Scientist: The target is ribosome-binding factor A from Chloroflexota, and the binder is an antibody Fv.

Target sequence: MPSRRIERINHLLRQEIADLLTREVKDATLHSALISITDVETSSDLRSAKVYFSVYGDEEEIKAAEAHLKRASGFLHHNLKERLDLRHTPYLEFVVDRSLARGDRIMRLMRTIEEERGHQEP

Starting design: VH: QVQLQESGPGLVKPSETLSLTCTVSGYSITRLIDYNWIRQPFGKGLEWMGYIDDDGKTSFNPSLKNRVTISRDTSKNQFSLKLSSVTAADTAVYYCARQDLRTDMEYWGQGTTVTVSS VL: DIQMTQSPSSLSASVGDRVTITCRASQDTDDELNWYQQKPGKAPKLLIYYADSLQSGVPSRFSGSGSGTDYTFTISSLQPEDIATYFCQQYFKSPYTFGGGTKLEIK

The predicted pose of the binder on its target:
Amino acid sequence: MPSRRIERINHLLRQEIADLLTREVKDATLHSALISITDVETSSDLRSAKVYFSVYGDEEEIKAAEAHLKRASGFLHHNLKERLDLRHTPYLEFVVDRSLARGDRIMRLMRTIEEERGHQEP
Amino acid sequence: QVQLQESGPGLVKPSETLSLTCTVSGYSITRLIDYNWIRQPFGKGLEWMGYIDDDGKTSFNPSLKNRVTISRDTSKNQFSLKLSSVTAADTAVYYCARQDLRTDMEYWGQGTTVTVSS
Amino acid sequence: DIQMTQSPSSLSASVGDRVTITCRASQDTDDELNWYQQKPGKAPKLLIYYADSLQSGVPSRFSGSGSGTDYTFTISSLQPEDIATYFCQQYFKSPYTFGGGTKLEIK
């Protein structure tokens, strides 16, 4: 288990990377793909982070998303550095998270149940 | 520059609740911050009592057996400690401390002595 | 709970001496370990964080090293103003715990 400090940083990075991908990245492939940032694992020295992502799609869509995320990594690192005041801003390695594909059916069922009952406020 | 100051009664009767407030002043960033209470009984070392974070989530030292509550008033830049059912063993210097998890900067108050006596 | 065993409990040294204090954790703390200086009647002051990183404004004669369960705090050349009690503290896992302290005196 990572320390509480690293868990807090992982959660912050997950939120900020997802926001950057939505609001600042202009890559058409990344916008058309259903990409979720599912987890972040930051090294204890804050110099590197593994960014787990999933794509709702086939292997070709996953490979395309991965390639485009790798090309965007410098832009994401730069924007994270400007947004965050961490001791070091980690360099990002994007890793496909295939566990969401196995759980995707459960998530769709849960969303359907929530829509039948009405939306919950965040 | 961030500064912390403890305030509260210096004398508390046995079985009552010890209540302290820490006021944070100066410019401060509010994300990834832990607000801690630490005490030092006379002749003993330092004991971490617990924290409340910037999301309001708390963690307490189990050695205090659910006697501790920590809360925040963000509008006043304050956080508070309550320790219930005090005994003479709770006589100590009480410190508040603010830890910035982003920069590893940490600021402590000067401490306030609380004596538990009839 | 992670136990922090600090040694020695007290230490006498001369101005200019190299001073070494050790801390052993009962389990790996992944370098999430602080060193504090406490002068009489004062709050503890953070000197070293993340095992080996110097806090802003702290003189370079102070340093930290170690990893895993074994950590070392060093004063390279002792100064008169360094009379204090020194503590380690782990912040890897709650409850956060402190070492028992080392009282440093000047001969």

Where does it sit?

Colleague: On the target's N-terminus and the helix bearing Arg4, Arg5, Arg8 and Leu12, plus loops around Ser44 and Arg87. Numbering is sequential along each chain, and antibody residues are marked VH or VL. Every structure and outcome here is computed rather than measured.

Scientist: What does VH p.Asp53Tyr do?

Colleague: Predicted affinity is lower. In CDR-H2, the aspartate forms salt bridges with target Arg4 and Arg8. The mutant cannot be placed reliably, but losing that negative charge is a plausible cause. The starting design remains the current lead.

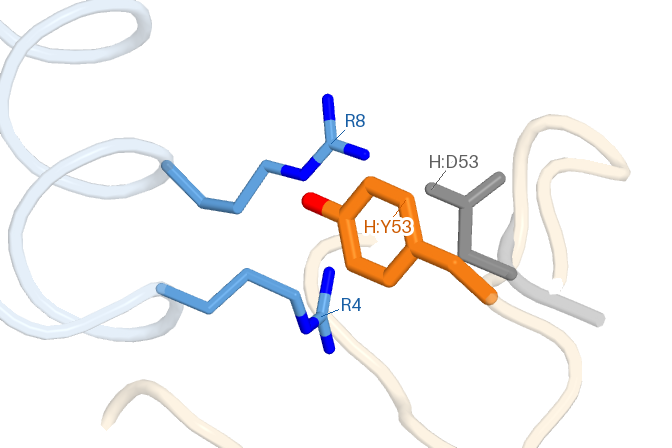
VH p.Asp53Tyr near target Arg4 and Arg8, with the old side chain gray, the new one orange and target residues blue. Throughout, dashed lines are the polar contacts of just the one model drawn; some don't hold up in repeat predictions, and the text doesn't count them.

Scientist: And VH p.Asp34Glu with VL p.Phe92Asp?

Colleague: The pair is computed to be unfavorable and is dropped. VH Asp34, in CDR-H1, pairs with target Arg4 and Arg8, while VL Phe92, in CDR-L3, rests against target Ser3. One substitution lengthens an acid and the other trades a ring for a charge. The resulting pose is uncertain, and neither can be singled out.

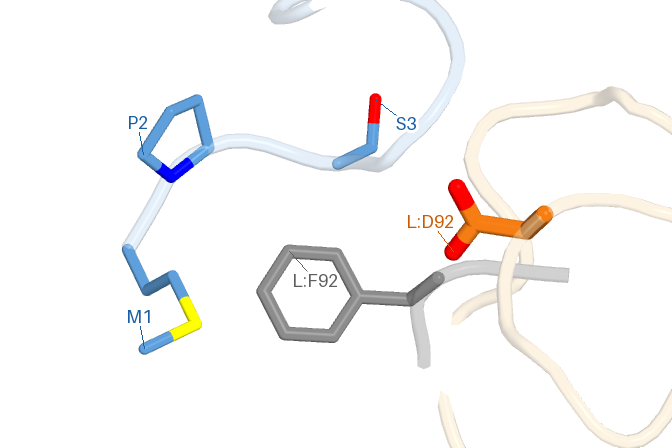
VL p.Phe92Asp near target Met1, Pro2 and Ser3.

Scientist: How about VL p.Tyr50Leu, in CDR-L2?

Colleague: Predicted affinity is higher, so this becomes the current lead. Tyrosine hydrogen-bonds to the backbone of target Ser44 and Asp45 and touches Arg87. Leucine keeps only the packing against Ser44 and Asp45. VH Arg102 gains a salt bridge to target Asp85, while hydrogen bonds from VH Leu101 to target Arg5 and VL Asp30 to target Ser44 disappear. Perhaps the smaller side chain lets the loops settle better.

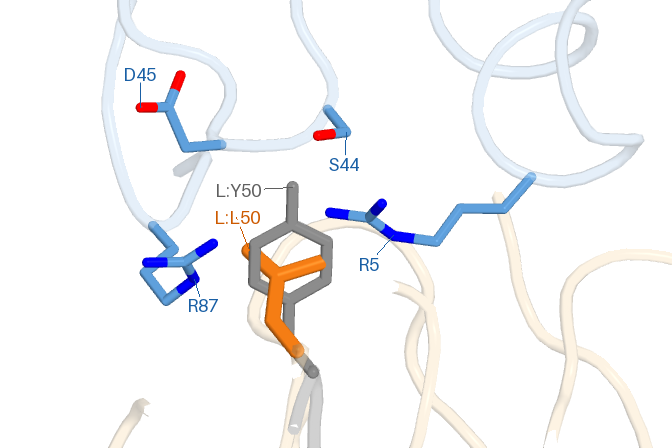
VL p.Tyr50Leu near target Arg5, Ser44, Asp45 and Arg87.

Scientist: What about VH p.Asp34Gln with VH p.Asp55Ser?

Colleague: Predicted affinity is much lower, and the current lead stands. Here VH Asp34 pairs with target Arg4, and VH Asp55, in CDR-H2, with target Arg8. No dependable pose emerges. Neutralizing both acids probably weakens attraction to the basic helix, though their shares are unknown.

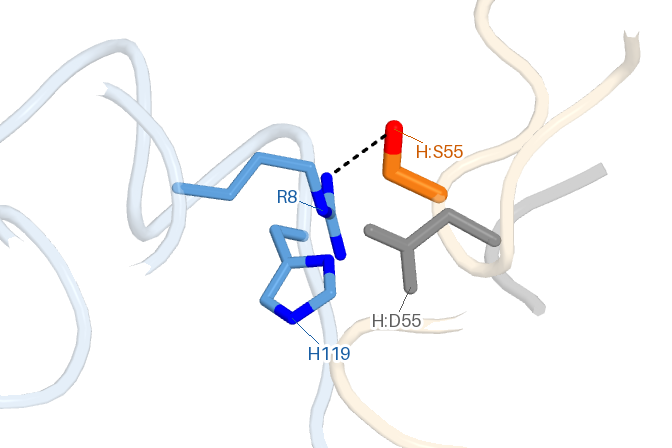
VH p.Asp55Ser with target Arg8 and His119.

Scientist: And VH p.Arg31Ile, in CDR-H1?

Colleague: The prediction is essentially unchanged, so it is not kept. In the current lead, the arginine only grazes target Leu12 and Glu16, and isoleucine makes no lasting contact. There seems little to lose here.

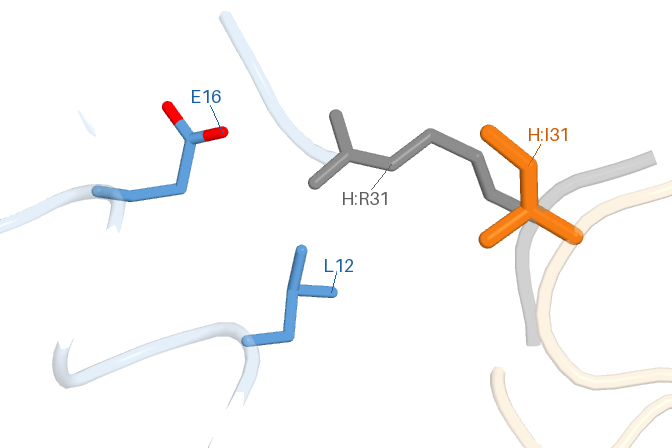
VH p.Arg31Ile near target Leu12 and Glu16.

Scientist: What happens with VH p.Tyr51Met and VH p.Asp55Tyr, both in CDR-H2?

Colleague: Together they are computed to be neutral, and neither is kept. Methionine preserves the packing against target Arg4 but loses the tyrosine's hydrogen bond. VH Tyr55 merely brushes target Arg8, where aspartate makes a salt bridge. Both polar contacts look dispensable, unless opposing effects cancel.

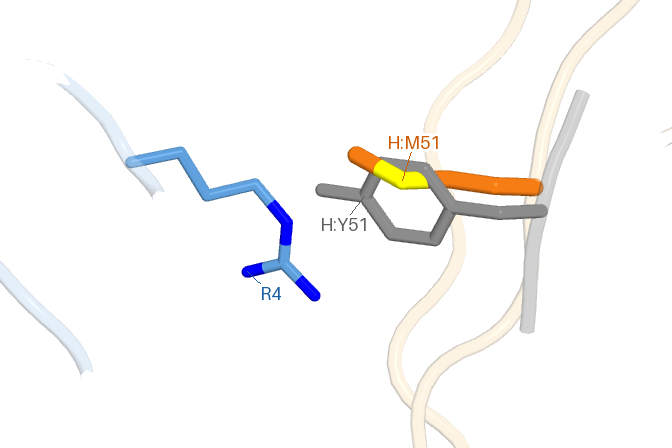
VH p.Tyr51Met near target Arg4.

Scientist: And VH p.Leu32Arg with VL p.Glu32Pro?

Colleague: That is computed to be strongly unfavorable and is set aside. VH Leu32, in CDR-H1, lies against target Arg8. VL Glu32, in CDR-L1, hydrogen-bonds to target Ser3 and pairs with Arg5. The mutant's placement is unreliable. Adding positive charge beside an arginine could hurt, as could replacing an acid with a rigid proline.

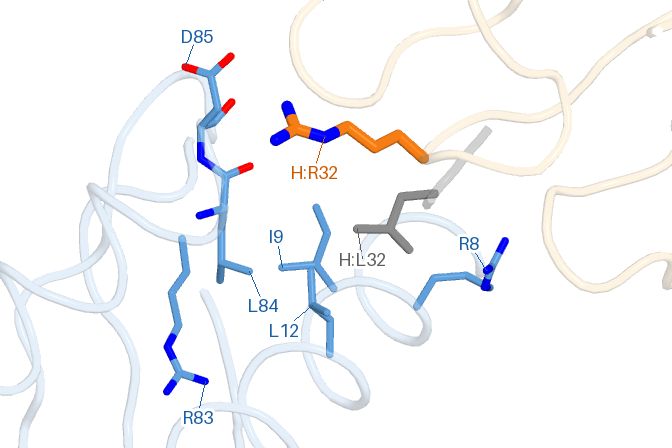
VH p.Leu32Arg laid onto the earlier design's pose, with target Arg8, Ile9, Leu12, Arg83, Leu84 and Asp85.

Scientist: What does VL p.Tyr49Leu do, in the framework?

Colleague: It is computed to be favorable and joins the current lead. Both side chains lie against target Arg87, so the visible gains are elsewhere. VH Thr103 meets target Asp85, VL Tyr91 meets target Arg5, and VL Asp30 forms a backbone hydrogen bond with target Ser44. Less bulk may allow a closer fit.

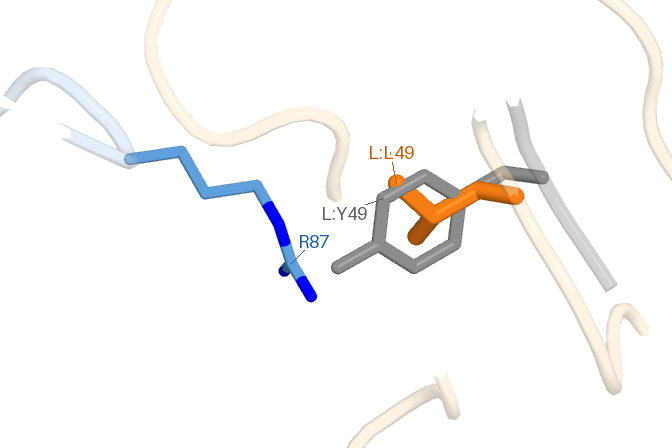
VL p.Tyr49Leu near target Arg87.

Scientist: And VL p.Phe92Tyr?

Colleague: Predicted affinity holds about level, so phenylalanine stays. The ring still rests on target Ser3, and the added hydroxyl hydrogen-bonds to the backbone of Met1. A bond to a chain end, which is often mobile, may be worth little.

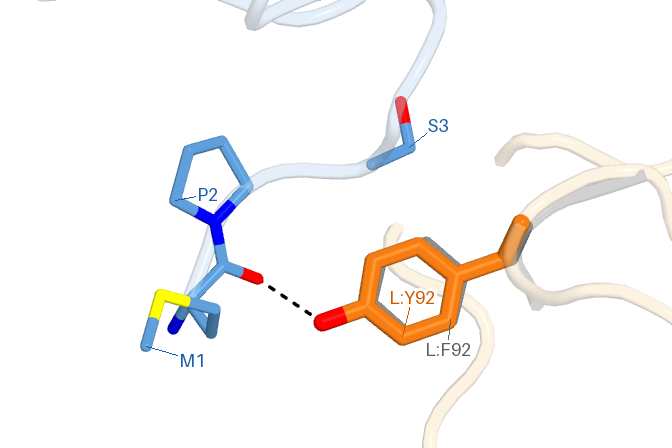
VL p.Phe92Tyr near target Met1, Pro2 and Ser3.

Scientist: How does VH p.Asp53Gln fare?

Colleague: It is computed to be unfavorable, so aspartate stays. Glutamine hydrogen-bonds to target Arg4 and still lies against Arg8, but the salt bridges to both vanish, as does that from VH Asp55 to target Arg8. Together with the tyrosine mutant, this suggests the position needs negative charge.

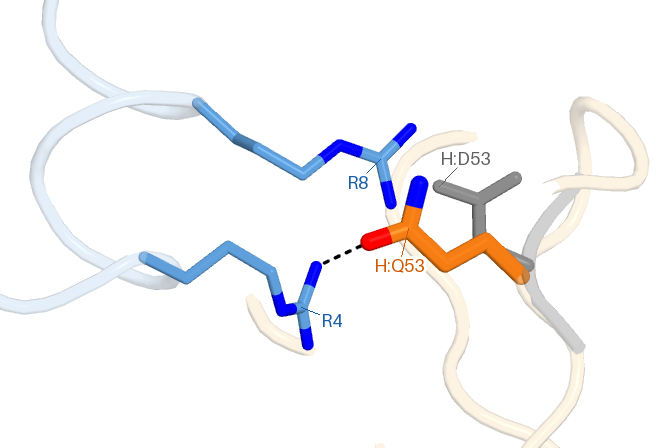
VH p.Asp53Gln near target Arg4 and Arg8.

Scientist: What about VH p.Leu101Pro, in CDR-H3?

Colleague: Predicted affinity is far lower, and it is discarded. Leucine nestles against target Arg5, whereas the mutant has no trustworthy pose. Proline shortens the side chain and restricts the backbone, so it may both lose packing and distort the loop.

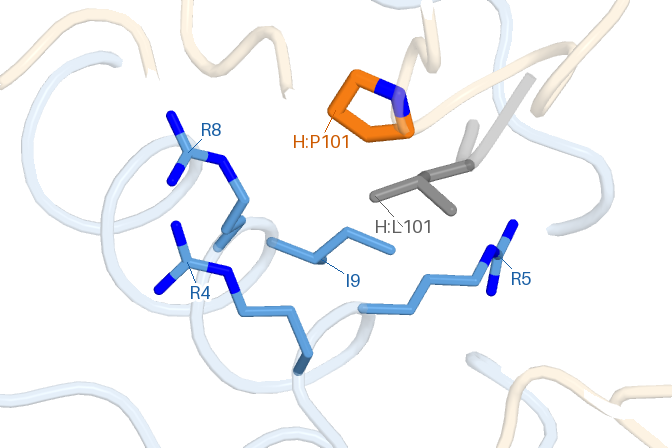
VH p.Leu101Pro near target Arg4, Arg5, Arg8 and Ile9.

Scientist: And VH p.Thr103Asn, in the same loop?

Colleague: The computed effect is negligible, so threonine stays. Asparagine keeps the contact with target Asp85 and adds a hydrogen bond to it. However, VH Asp100 now sits near that same acid, and repulsion may offset the gain.

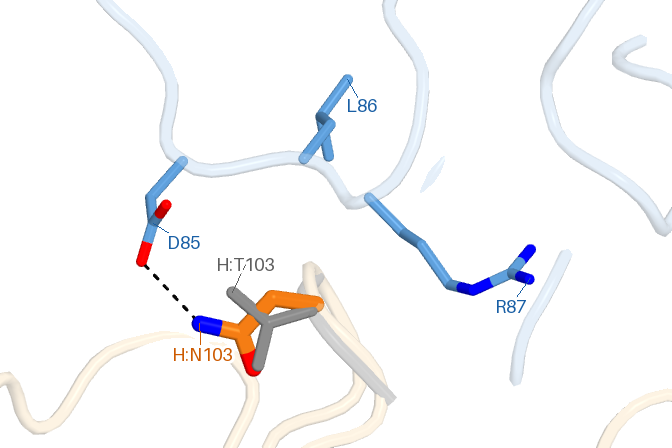
VH p.Thr103Asn with target Asp85, Leu86 and Arg87, the old binder laid onto the new pose.

Scientist: What comes of VH p.Asp104Gly, also in CDR-H3?

Colleague: Lower predicted affinity, so the current lead holds. Aspartate pairs with target Arg5 and touches Arg87, while glycine makes no stable contact. VL Glu32 also loses its salt bridge to target Arg5, and VL Asp30 its bond to target Ser44. Target Arg5 trades packing with VH Leu101 for a backbone hydrogen bond and now lies against VL Glu32 and VL Leu50, which apparently cannot replace the charge pairing.

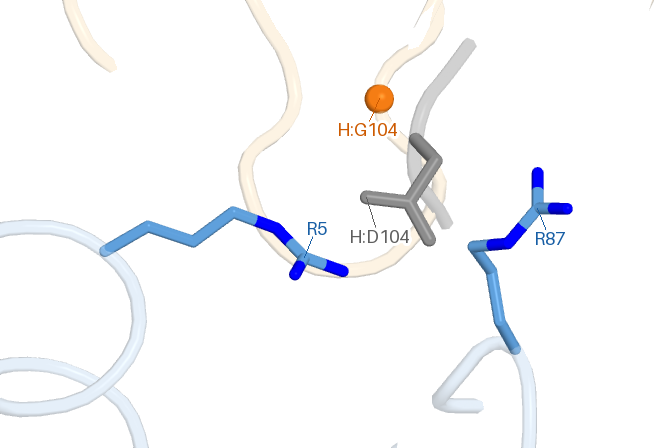
VH p.Asp104Gly near target Arg5 and Arg87.

Scientist: And VH p.Leu32Asp?

Colleague: It is computed to be highly unfavorable, so leucine stays. Leucine fits against target Arg8 and Leu12, and with aspartate the pose is unresolved. Despite the nearby arginine, this spot seems to need nonpolar packing, which also fits the mutant carrying arginine here.

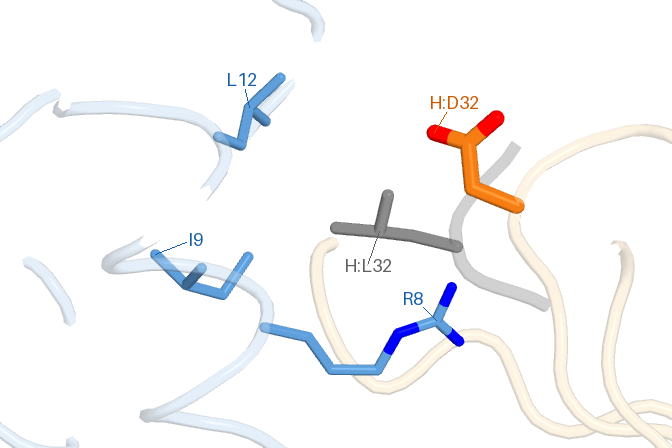
VH p.Leu32Asp laid onto the earlier design's pose, with target Arg8, Ile9 and Leu12.

Scientist: What about VH p.Arg31Ser with VH p.Asp34Glu?

Colleague: Predicted affinity is higher, and both enter the current lead. Serine gives up the salt bridge that VH Arg31 by now makes with target Glu16. Glutamate only skims target Arg4, where aspartate pairs with Arg4 and Arg8. VH Tyr51 also lets go of target Arg4, and VH Lys57 approaches that like charge. In return, VH Asp104 pairs with target Arg87 and VL Glu32 meets target Ser44. These contacts do not readily explain the gain, and neither substitution can be credited alone.

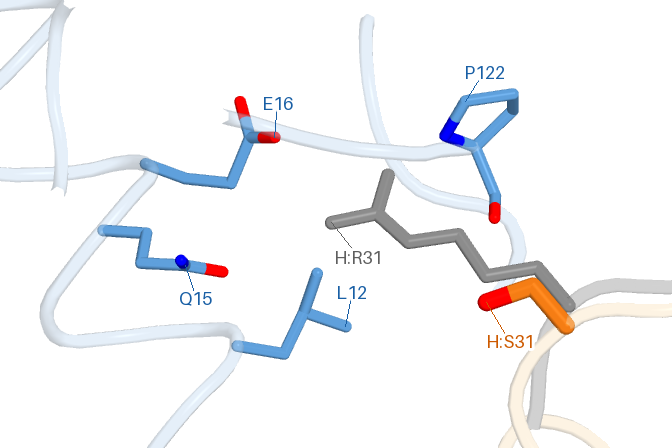
VH p.Arg31Ser with target Leu12, Gln15, Glu16 and Pro122.

Scientist: And VH p.Lys57Val with VL p.Tyr91Phe?

Colleague: Predicted affinity hardly moves, so neither is kept. Valine, in CDR-H2, removes the positive charge near target Arg4 and scarcely reaches it. Phenylalanine, in CDR-L3, lies against target Arg5 as tyrosine does, and VH Leu101 gains contact with target Arg8. Neither the repulsion nor the hydroxyl appears decisive.

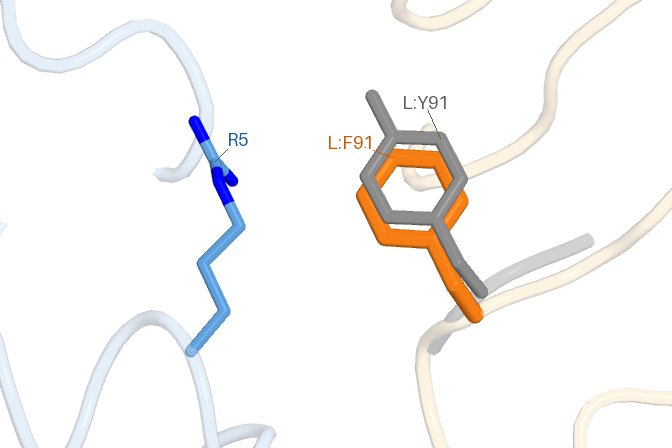
VL p.Tyr91Phe near target Arg5.

Scientist: Which design is best overall?

Colleague: The one carrying VH p.Arg31Ser, VH p.Asp34Glu, VL p.Tyr49Leu and VL p.Tyr50Leu. Its predicted affinity is much higher than the starting design's, and its interface is modelled with confidence.

Final design: VH: QVQLQESGPGLVKPSETLSLTCTVSGYSITSLIEYNWIRQPFGKGLEWMGYIDDDGKTSFNPSLKNRVTISRDTSKNQFSLKLSSVTAADTAVYYCARQDLRTDMEYWGQGTTVTVSS VL: DIQMTQSPSSLSASVGDRVTITCRASQDTDDELNWYQQKPGKAPKLLILLADSLQSGVPSRFSGSGSGTDYTFTISSLQPEDIATYFCQQYFKSPYTFGGGTKLEIK

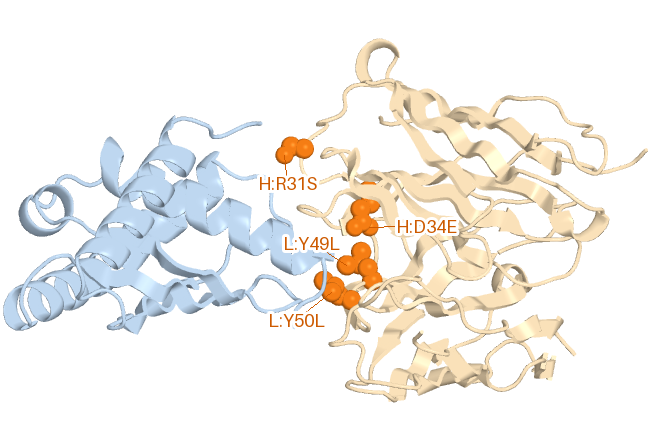
The final complex, with the target pale blue, the binder pale orange and side chains that differ from the start as orange spheres.

Scientist: So what does this target want from a binder?

Colleague: The predictions favor acids facing its arginines, most clearly VH Asp53 for target Arg4 and Arg8, and VH Asp104 for target Arg5 and Arg87. VH Asp54, VH Asp55 and VL Glu32 add further charge pairing, and VH Arg102 meets target Arg87 backbone to backbone.

They also favor nonpolar packing, from VH Leu32 against target Arg8 and Leu12 and from VH Leu101 against target Arg5. Leucine is preferred to tyrosine at VL 49 and VL 50, beside the target's loops. VH 31 needs no arginine, and extra hydrogen bonds from VL 92 or VH 103 bring no clear benefit. The predictions argue against neutralizing VH Asp53 or VH Asp104, putting a charge at VH 32, or placing proline at VH 101.